# A nanobody on the helical face of a proteic killer suppression protein

The nanobody in this study covers a largely helical surface of a bacterial proteic killer suppression protein. One helix presents a tryptophan among small alanines, with a loop on one flank and a glutamate and a proline on the other.

Target sequence: MELRFKNSKIKKQCEDPKRAQRDFGLRMGTVLTQRVAELWAATCLLDIKFISAARLHRLKGDRKYQYAVDLVNPYRLVFEPLLQDGVEIWDLDRIDIIRIEQVVNYHGK

Starting nanobody sequence: QLQLVESGGGLVQAGGSMRLSCAASRNITNLAMGWHRQAPGKQRELVAKIFNRLTGYADSVKGRFTISRDNTKNTVYLQMNSLKVEDTAVYYCAALLGLVGWDYWGQGTQVTVSS

This is the structural model for those sequences.
Amino acid sequence: MELRFKNSKIKKQCEDPKRAQRDFGLRMGTVLTQRVAELWAATCLLDIKFISAARLHRLKGDRKYQYAVDLVNPYRLVFEPLLQDGVEIWDLDRIDIIRIEQVVNYHGK
Amino acid sequence: QLQLVESGGGLVQAGGSMRLSCAASRNITNLAMGWHRQAPGKQRELVAKIFNRLTGYADSVKGRFTISRDNTKNTVYLQMNSLKVEDTAVYYCAALLGLVGWDYWGQGTQVTVSS
């Protein structure tokens, strides 16, 4: 898919494995790099649904326009689909542009 | 330190098929791999990419080209079917360690599609 980034910090963390490992440690940095490579390689968001370790899911409440994939528990990578005209947020097979937002901790934020 | 060597190019008639191979000098299991092409007078373009079992294609080749890999042979393939004259180009294999540009390139293999 086409990957966009909320800011330069998350962009460098996602695109450079050395930066990911420096900022998140070896295990989390390695998993982040793997998830970003999966998102990059996929044709559409539906392809990510078939990666069981990613546990693609839609967020709730204030983030209901966002998705997440698992990193190292309890951390997630949060991103927002950029919807073309006529594409709904649940049309996973038509979502091919995403903006990566941040790494979050669901238990401690 | 990663060497990539393409093979399998040549001359083929329009409507024909061809399979390109890219042999890597070391294990590529955890690398994103891609096939690019450059036609005369045009910019190099990504036509197919693979990471694990995930694949992606340029619209101009979707449904006609298939990228695959054999990790036991450290080899990436591009199966090209229903070839068109417009597919005439030098085809390059590339590998990516991160998403900061393609880090390793092969020498390229010429594909010529005649009418």
């Amino acid at each position: 898919m086409e990957l966009r980034f909320k800011n330069s910090k998350i962009k460098k963390q996602c695109e450079d494995p050395k930066r990911a490992q420096r900022d998140f440690g070896l295990r989390m940095g390695t998993v982040l790099t793997q998830r970003v490579a999966e998102l990059w390689a996929a044709t559409c968001l539906l392809d990510i649904k078939f990666i069981s370790a990613a546990r693609l899911h839609r967020l709730k409440g204030d983030r209901k326009y966002q998705y997440a994939v698992d990193l190292v528990n309890p951390y997630r990578l949060v991103f927002e689909p950029l919807l073309q005209d006529g594409v709904e947020i649940w049309d996973l097979d038509r979502i091919d542009i995403i903006r990566i937002e941040q790494v979050v901790n669901y238990h401690g934020k | 330190q990663l060497q990539l060597v393409e093979s399998g190019g040549g001359l083929v008639q329009a409507g024909g098929s061809m399979r390109l191979s890219c042999a890597a000098s070391r294990n590529i299991t955890n690398l994103a791999m891609g096939w690019h092409r450059q036609a005369p007078g045009k910019q190099r373009e990504l036509v197919a990419k693979i990471f694990n079992r995930l694949t992606g294609y340029a619209d101009s080749v979707k449904g006609r080209f298939t990228i695959s890999r054999d990790n036991t042979k450290n080899t990436v393939y591009l199966q090209m079917n229903s070839l068109k004259v417009e597919d005439t180009a030098v085809y390059y294999c590339a590998a990516l360690l991160g998403l900061v540009g393609w880090d390793y390139w092969g020498q390229g293999t010429q594909v010529t599609v005649s009418s």

All structures are computed, and each change in binding reflects how a prediction model rates that variant's interface, not a measurement. Each design is made from, and compared with, the best so far, called the baseline.

Initially, the binder's Ala32 (CDR1), Lys49 (CDR2), and Leu96, Leu99 and Trp102 (CDR3) surround target Trp40. CDR2 also follows the helix into the loop at target Thr43, while CDR3 reaches target Glu15.

## The hydrophobic contacts of CDR2 and CDR3

The first design is Ala32Met/Leu54Ala/Thr55Val/Leu97Lys. In the baseline, Ala32 touches target Trp40, Leu54 nestles by target Ala41 and Ile51, the Thr55 backbone hydrogen-bonds to target Thr43, and Leu97 grazes target Pro17. The modelled interaction gets far weaker. No reliable pose emerges, and the loss cannot be assigned to one mutation.

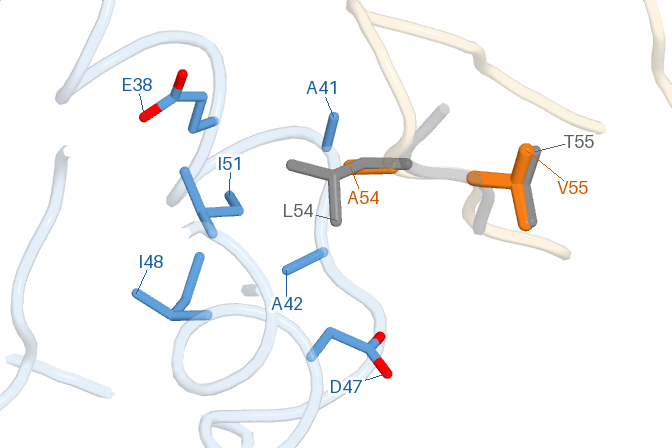
Leu54Ala/Thr55Val laid onto the baseline pose near target Glu38, Ala41 and Ile51, with old side chains gray, new ones orange and target residues blue. Throughout, dashed lines are the polar contacts of just the one model drawn; some don't hold up in repeat predictions, and the text doesn't count them.

Leu99His replaces a CDR3 leucine that lies against target Glu15, Val36 and Trp40 and bonds to Glu15 backbone to backbone. The result is a far poorer predicted binder, whose placement is uncertain. A polar ring probably suits this mostly nonpolar spot less well than leucine.

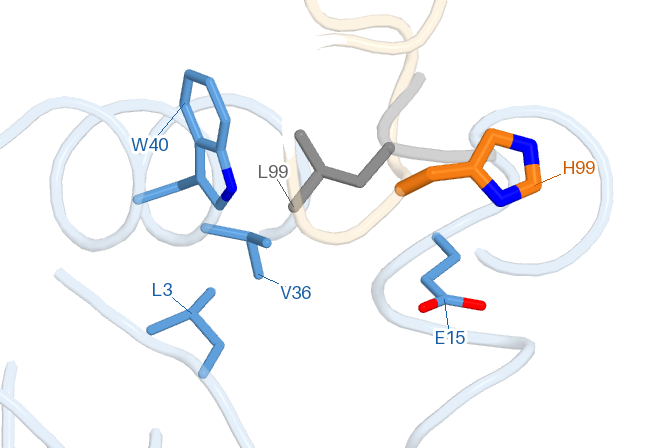
Leu99His beside target Glu15, Val36 and Trp40.

Leu54Phe alters the CDR2 leucine that sits among target Glu38, Ala41, Ala42, Asp47 and Ile51. Predicted binding weakens sharply, leaving no dependable pose. Both side chains are hydrophobic, so size or shape is the likely difficulty.

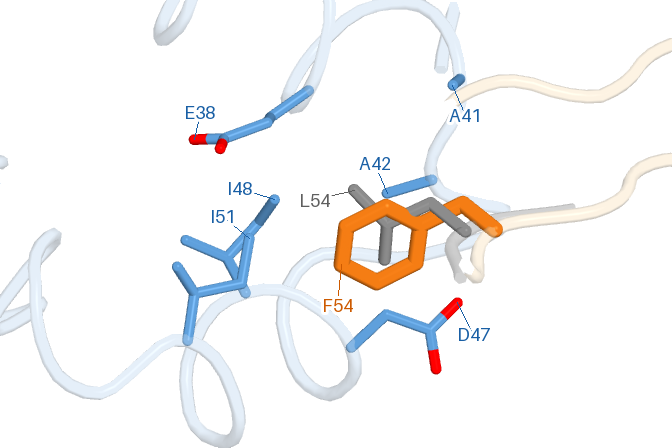
Leu54Phe among target Glu38, Ala41, Ala42, Asp47 and Ile51.

Ala32Ile/Leu99Gly/Val100Leu/Trp102Asp changes Val100, which touches target Glu15, along with residues that border target Trp40. The modelled interaction is much weaker, and the binder cannot be placed with confidence. Removing nonpolar bulk around Trp40 is a plausible cause, though no mutation is isolated here.

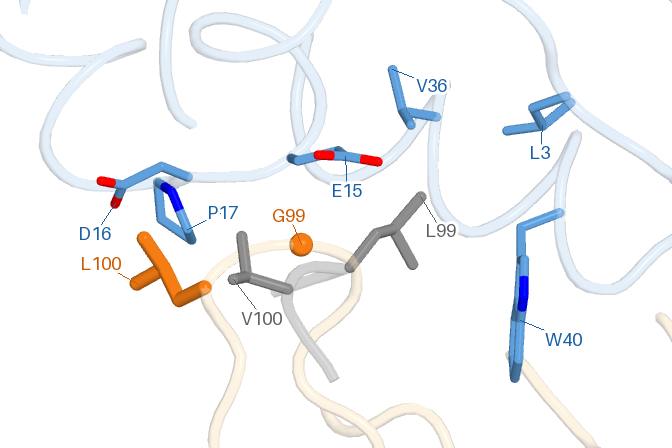
Leu99Gly/Val100Leu laid onto the baseline pose near target Glu15, Asp16 and Trp40.

Phe51Lys exchanges the CDR2 ring that rests on target Gln34, Ala37 and Glu38 for a charged chain. This design is a far poorer predicted binder, with no trustworthy pose. Lysine could in principle pair with Glu38, but covering the helix with a broad nonpolar face seems to matter more.

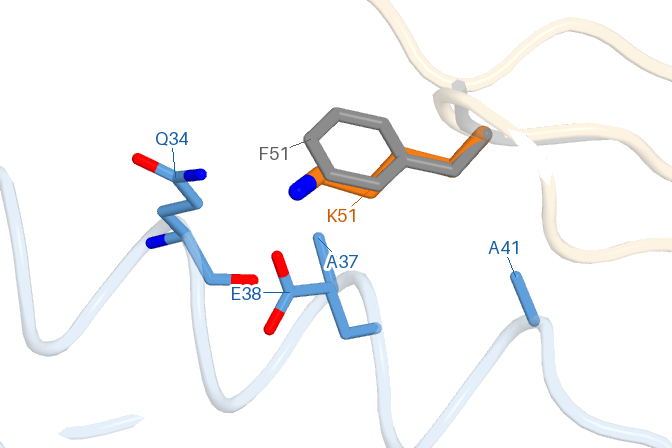
Phe51Lys laid onto the baseline pose over target Gln34, Ala37 and Glu38.

## Around the target's tryptophan

Leu96Met swaps a branched CDR3 side chain touching target Trp40 for an unbranched one. The modelled interaction gets far stronger, and this design becomes the baseline. Met96 still meets Trp40, and binder Leu97 settles against target Pro17, while Leu99 loses contact with target Val36 and Val100 stops packing against target Glu15. Flexible methionine may fit the indole ring better, although the contacts alone do not explain so large a gain.

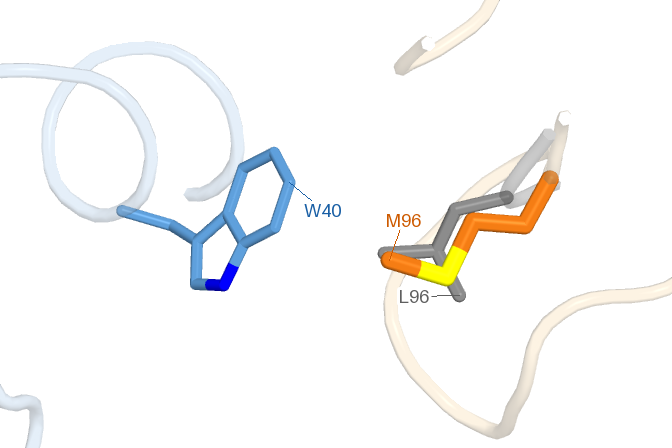
Leu96Met beside target Trp40.

Trp102Met puts methionine at another CDR3 position touching target Trp40. Predicted binding becomes much weaker. Met102 keeps the contact, but the neighbouring shifts that accompany Leu96Met are reversed. An aromatic ring here may offer a breadth and rigidity that a thin chain lacks.

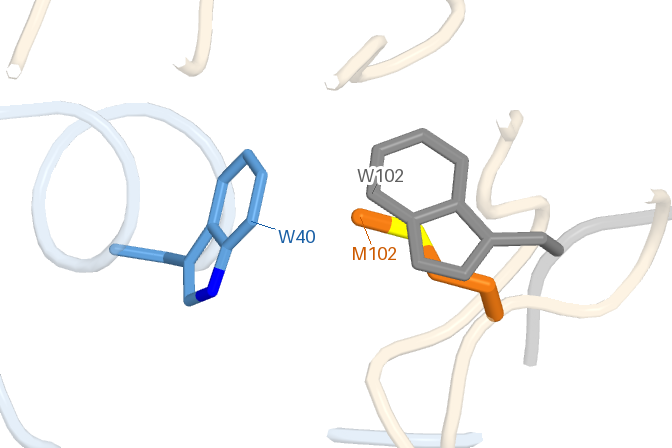
Trp102Met beside target Trp40.

## CDR2 and the end of the helix

Gly56Ser adds a side chain where the binder's backbone hydrogen-bonds to that of target Ala41. The design is a better predicted binder and is carried forward. Ser56 keeps that bond, adds a side-chain hydrogen bond to the Ala41 backbone and touches target Thr43. A small hydroxyl probably suits the backbone groups exposed where the helix ends.

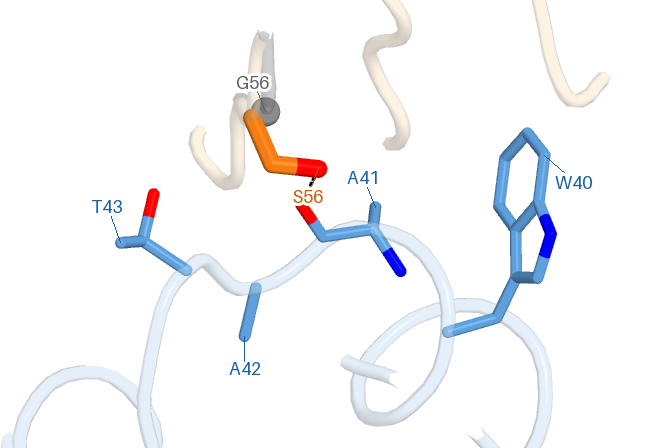
Gly56Ser beside target Ala41, Ala42 and Thr43.

Ala32Met/Lys49Met/Thr55Ser/Ser56Tyr changes that serine, its neighbour bonded to target Thr43, and residues touching target Trp40, whose backbone Lys49 also hydrogen-bonds. The modelled interaction weakens greatly, and no credible pose remains. Lost hydrogen bonds and crowding could both contribute.

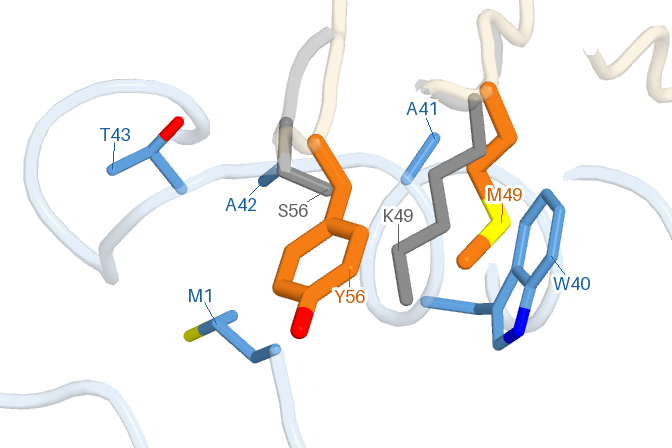
Lys49Met/Ser56Tyr laid onto the baseline pose near target Trp40, Ala41 and Thr43.

Lys49His/Ile50Leu/Arg53Ser/Ser56Thr again alters Lys49 and Ser56, together with Ile50, which brushes target Trp40 and Ala41, and Arg53, which brushes target Phe50. It is a far poorer predicted binder. His49 still bonds to the Trp40 backbone and Thr56 bonds to target Ala41, Ala42 and Thr43, but Thr55 loses its backbone-to-backbone bond with Thr43. These contacts do not readily explain the size of the loss.

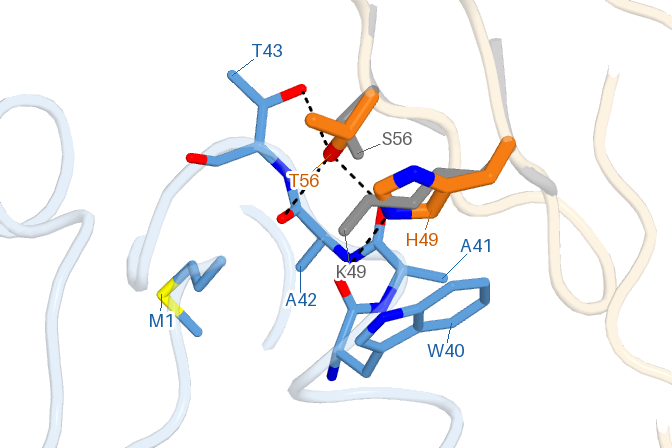
Lys49His/Ser56Thr beside target Trp40, Ala41, Ala42 and Thr43.

Thr55Met changes a residue that holds target Thr43 through its own backbone. Predicted binding is about the same, and the baseline keeps threonine. Met55 retains a backbone hydrogen bond to Thr43, though not the backbone-to-backbone one, so the side chain appears to matter little.

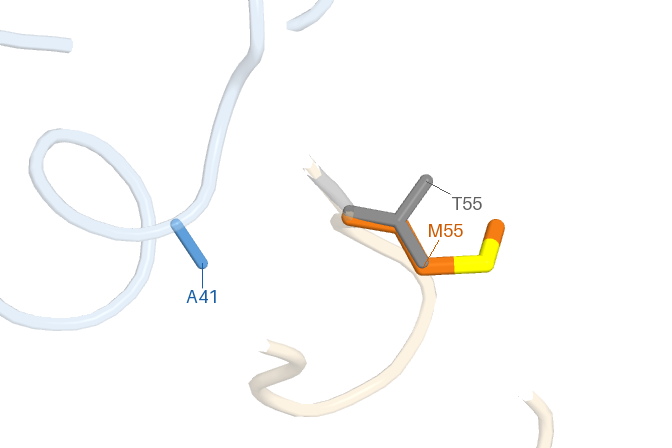
Thr55Met near target Ala41.

## CDR3 and the helix surface

Gly98Ala adds a methyl group where CDR3 skims target Glu15, Pro17 and Thr33. The modelled interaction gets weaker. Ala98 takes over the Pro17 contact from Leu97, and Val100 trades its backbone bond to Glu15 and its contact with target Asp16 for packing against Glu15. Although binder Arg53 gains a bond to the backbone of target Phe50, the methyl seems to nudge CDR3 into a less favorable position.

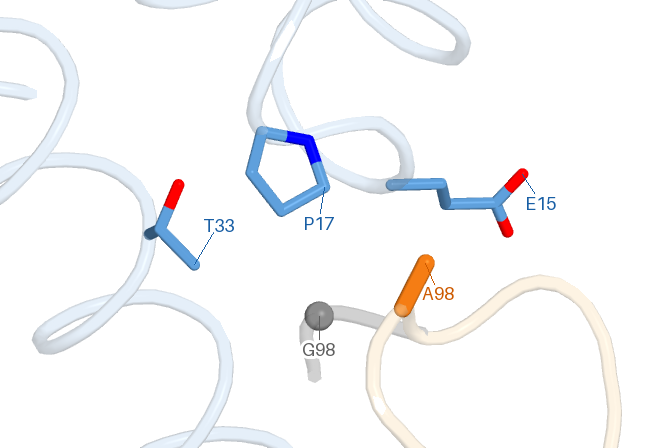
Gly98Ala beside target Glu15, Pro17 and Thr33.

Phe51Gln/Met96Trp/Leu97Phe/Val100His replaces residues that meet, respectively, the target helix around Ala37, Trp40, Pro17, and Glu15 with Asp16. A much poorer predicted binder results. With no reliable pose, the effect of losing the Phe51 ring cannot be separated from that of enlarging CDR3.

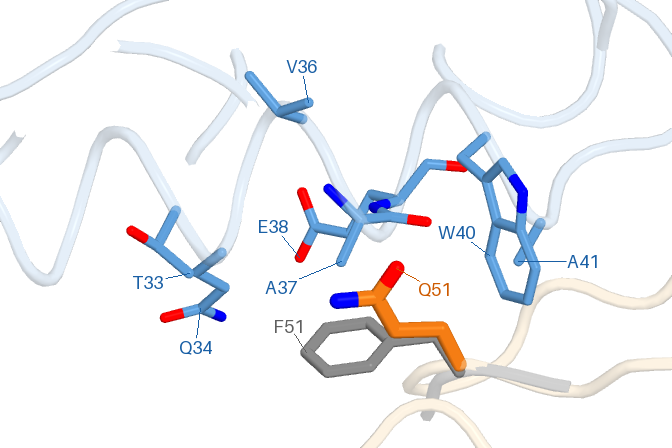
Phe51Gln laid onto the baseline pose over target Gln34, Ala37 and Glu38.

Leu99Gly, now on its own, removes the side chain lying against target Glu15 and Trp40. The modelled interaction is far weaker and the pose uncertain. Together with Leu99His, this suggests a need for aliphatic bulk, though glycine may also loosen the loop.

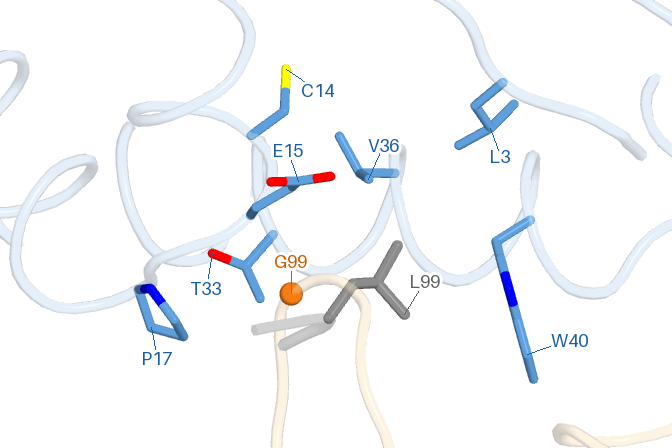
Leu99Gly beside target Glu15, Val36 and Trp40.

## CDR1 and the edges of the site

In Leu31Tyr/Ala32Ile/Arg53Gly/Val100Leu, the original Leu31 has no lasting target contact, Ala32 touches target Trp40, Arg53 grazes target Phe50, and Val100 meets target Asp16 and the Glu15 backbone. Predicted binding gets stronger, making this the new baseline. Ile32 spans target Ala37 and Trp40, and Leu100 lies against Glu15 and Asp16 without the backbone bond, while Tyr31 and Gly53 make no consistent contact. Elsewhere in the binder, framework Leu46 reaches Trp40, Lys49 touches target Ala41, and Asn52 hydrogen-bonds to target Glu38. Fuller packing may explain the gain, but the credit belongs to the set.

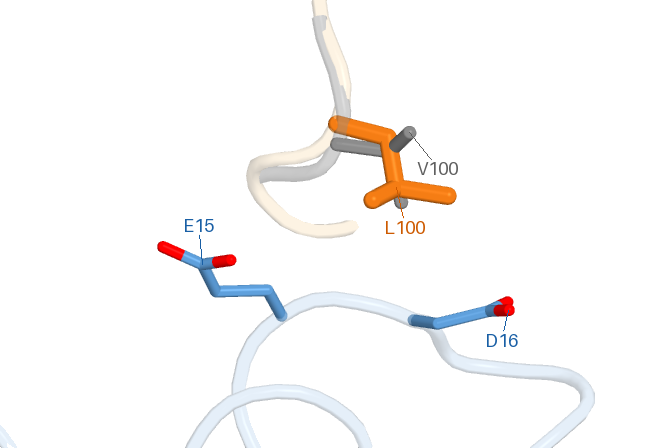
Val100Leu beside target Glu15 and Asp16.

Trp102Phe substitutes a smaller ring for the one touching target Trp40. The modelled interaction is essentially unchanged, and tryptophan stays. Phe102 maintains the contact, and Leu99 regains target Val36. Set beside Trp102Met, this suggests that aromatic character counts for more than ring size.

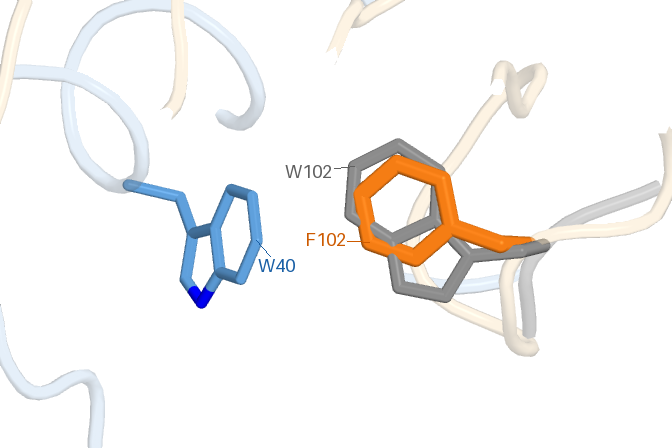
Trp102Phe beside target Trp40.

Asn30Gln lengthens a CDR1 residue with no persistent target contact. The design is about as good a predicted binder as the baseline and is not retained. Leu99 again picks up target Val36, but Gln30 remains unengaged, which probably explains the indifference.

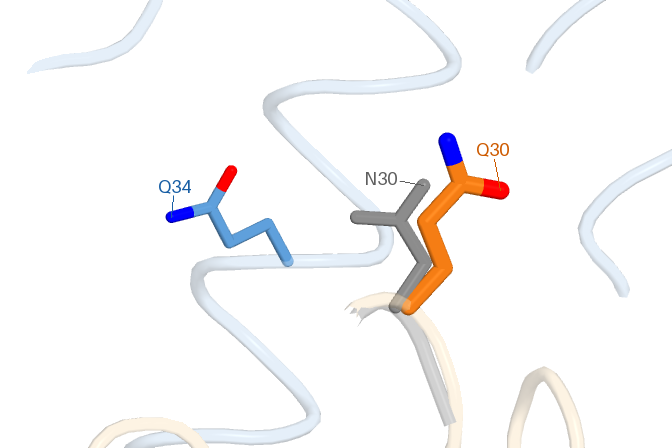
Asn30Gln near target Gln34.

Gly98Tyr places a large ring where glycine lightly meets target Glu15, Pro17 and Thr33. The modelled interaction gets far weaker. Tyr98 rests on Thr33, Leu99 reaches target Val36 and Leu100 reaches Pro17, but Leu46 leaves target Trp40, and the backbone bonds from Ser56 to target Ala41 and from Leu99 to Glu15 disappear. As with alanine, a side chain here seems to displace other contacts, now across the interface.

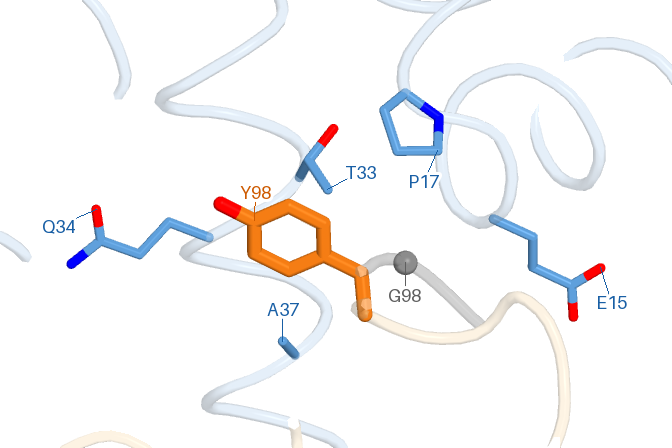
Gly98Tyr beside target Glu15, Pro17 and Thr33.

## The interface as a whole

The best design carries Leu31Tyr/Ala32Ile/Arg53Gly/Gly56Ser/Leu96Met/Val100Leu. It is a far better predicted binder than the start, with a confidently modelled interface.

Final nanobody sequence: QLQLVESGGGLVQAGGSMRLSCAASRNITNYIMGWHRQAPGKQRELVAKIFNGLTSYADSVKGRFTISRDNTKNTVYLQMNSLKVEDTAVYYCAAMLGLLGWDYWGQGTQVTVSS

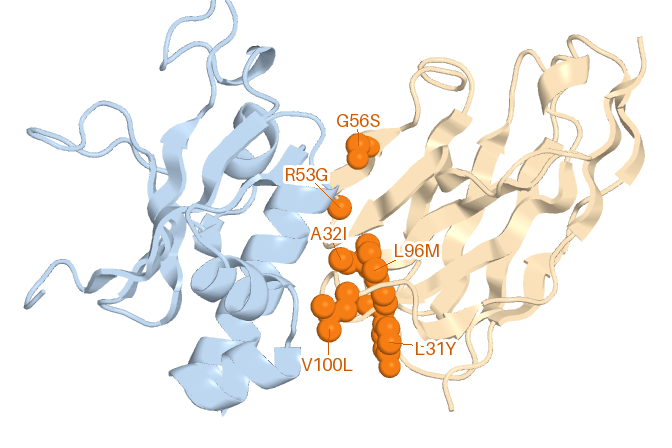
The final complex, with the target pale blue, the binder pale orange and side chains that differ from the start as orange spheres.

The predictions favor a nonpolar enclosure for target Trp40: methionine at binder position 96, leucine at 99, and tryptophan or phenylalanine at 102. Binder Ile32 adds to this enclosure and Leu100 covers target Glu15 and Asp16, though both are supported only as part of a combination.

Along the target helix, the predictions favor the ring of binder Phe51 and the aliphatic shape of Leu54. At the end of the helix they favor a small hydrogen-bonding serine at 56. It works alongside Lys49, which bonds to the target backbone but is never varied alone, and position 55, which contributes through its own backbone and accepts threonine or methionine.

The binder changes to avoid, by these predictions, are lysine at 51, phenylalanine at 54, histidine or glycine at 99, and loss of the ring at 102. Position 98 is best left as glycine, since even a methyl group there weakens the modelled interaction.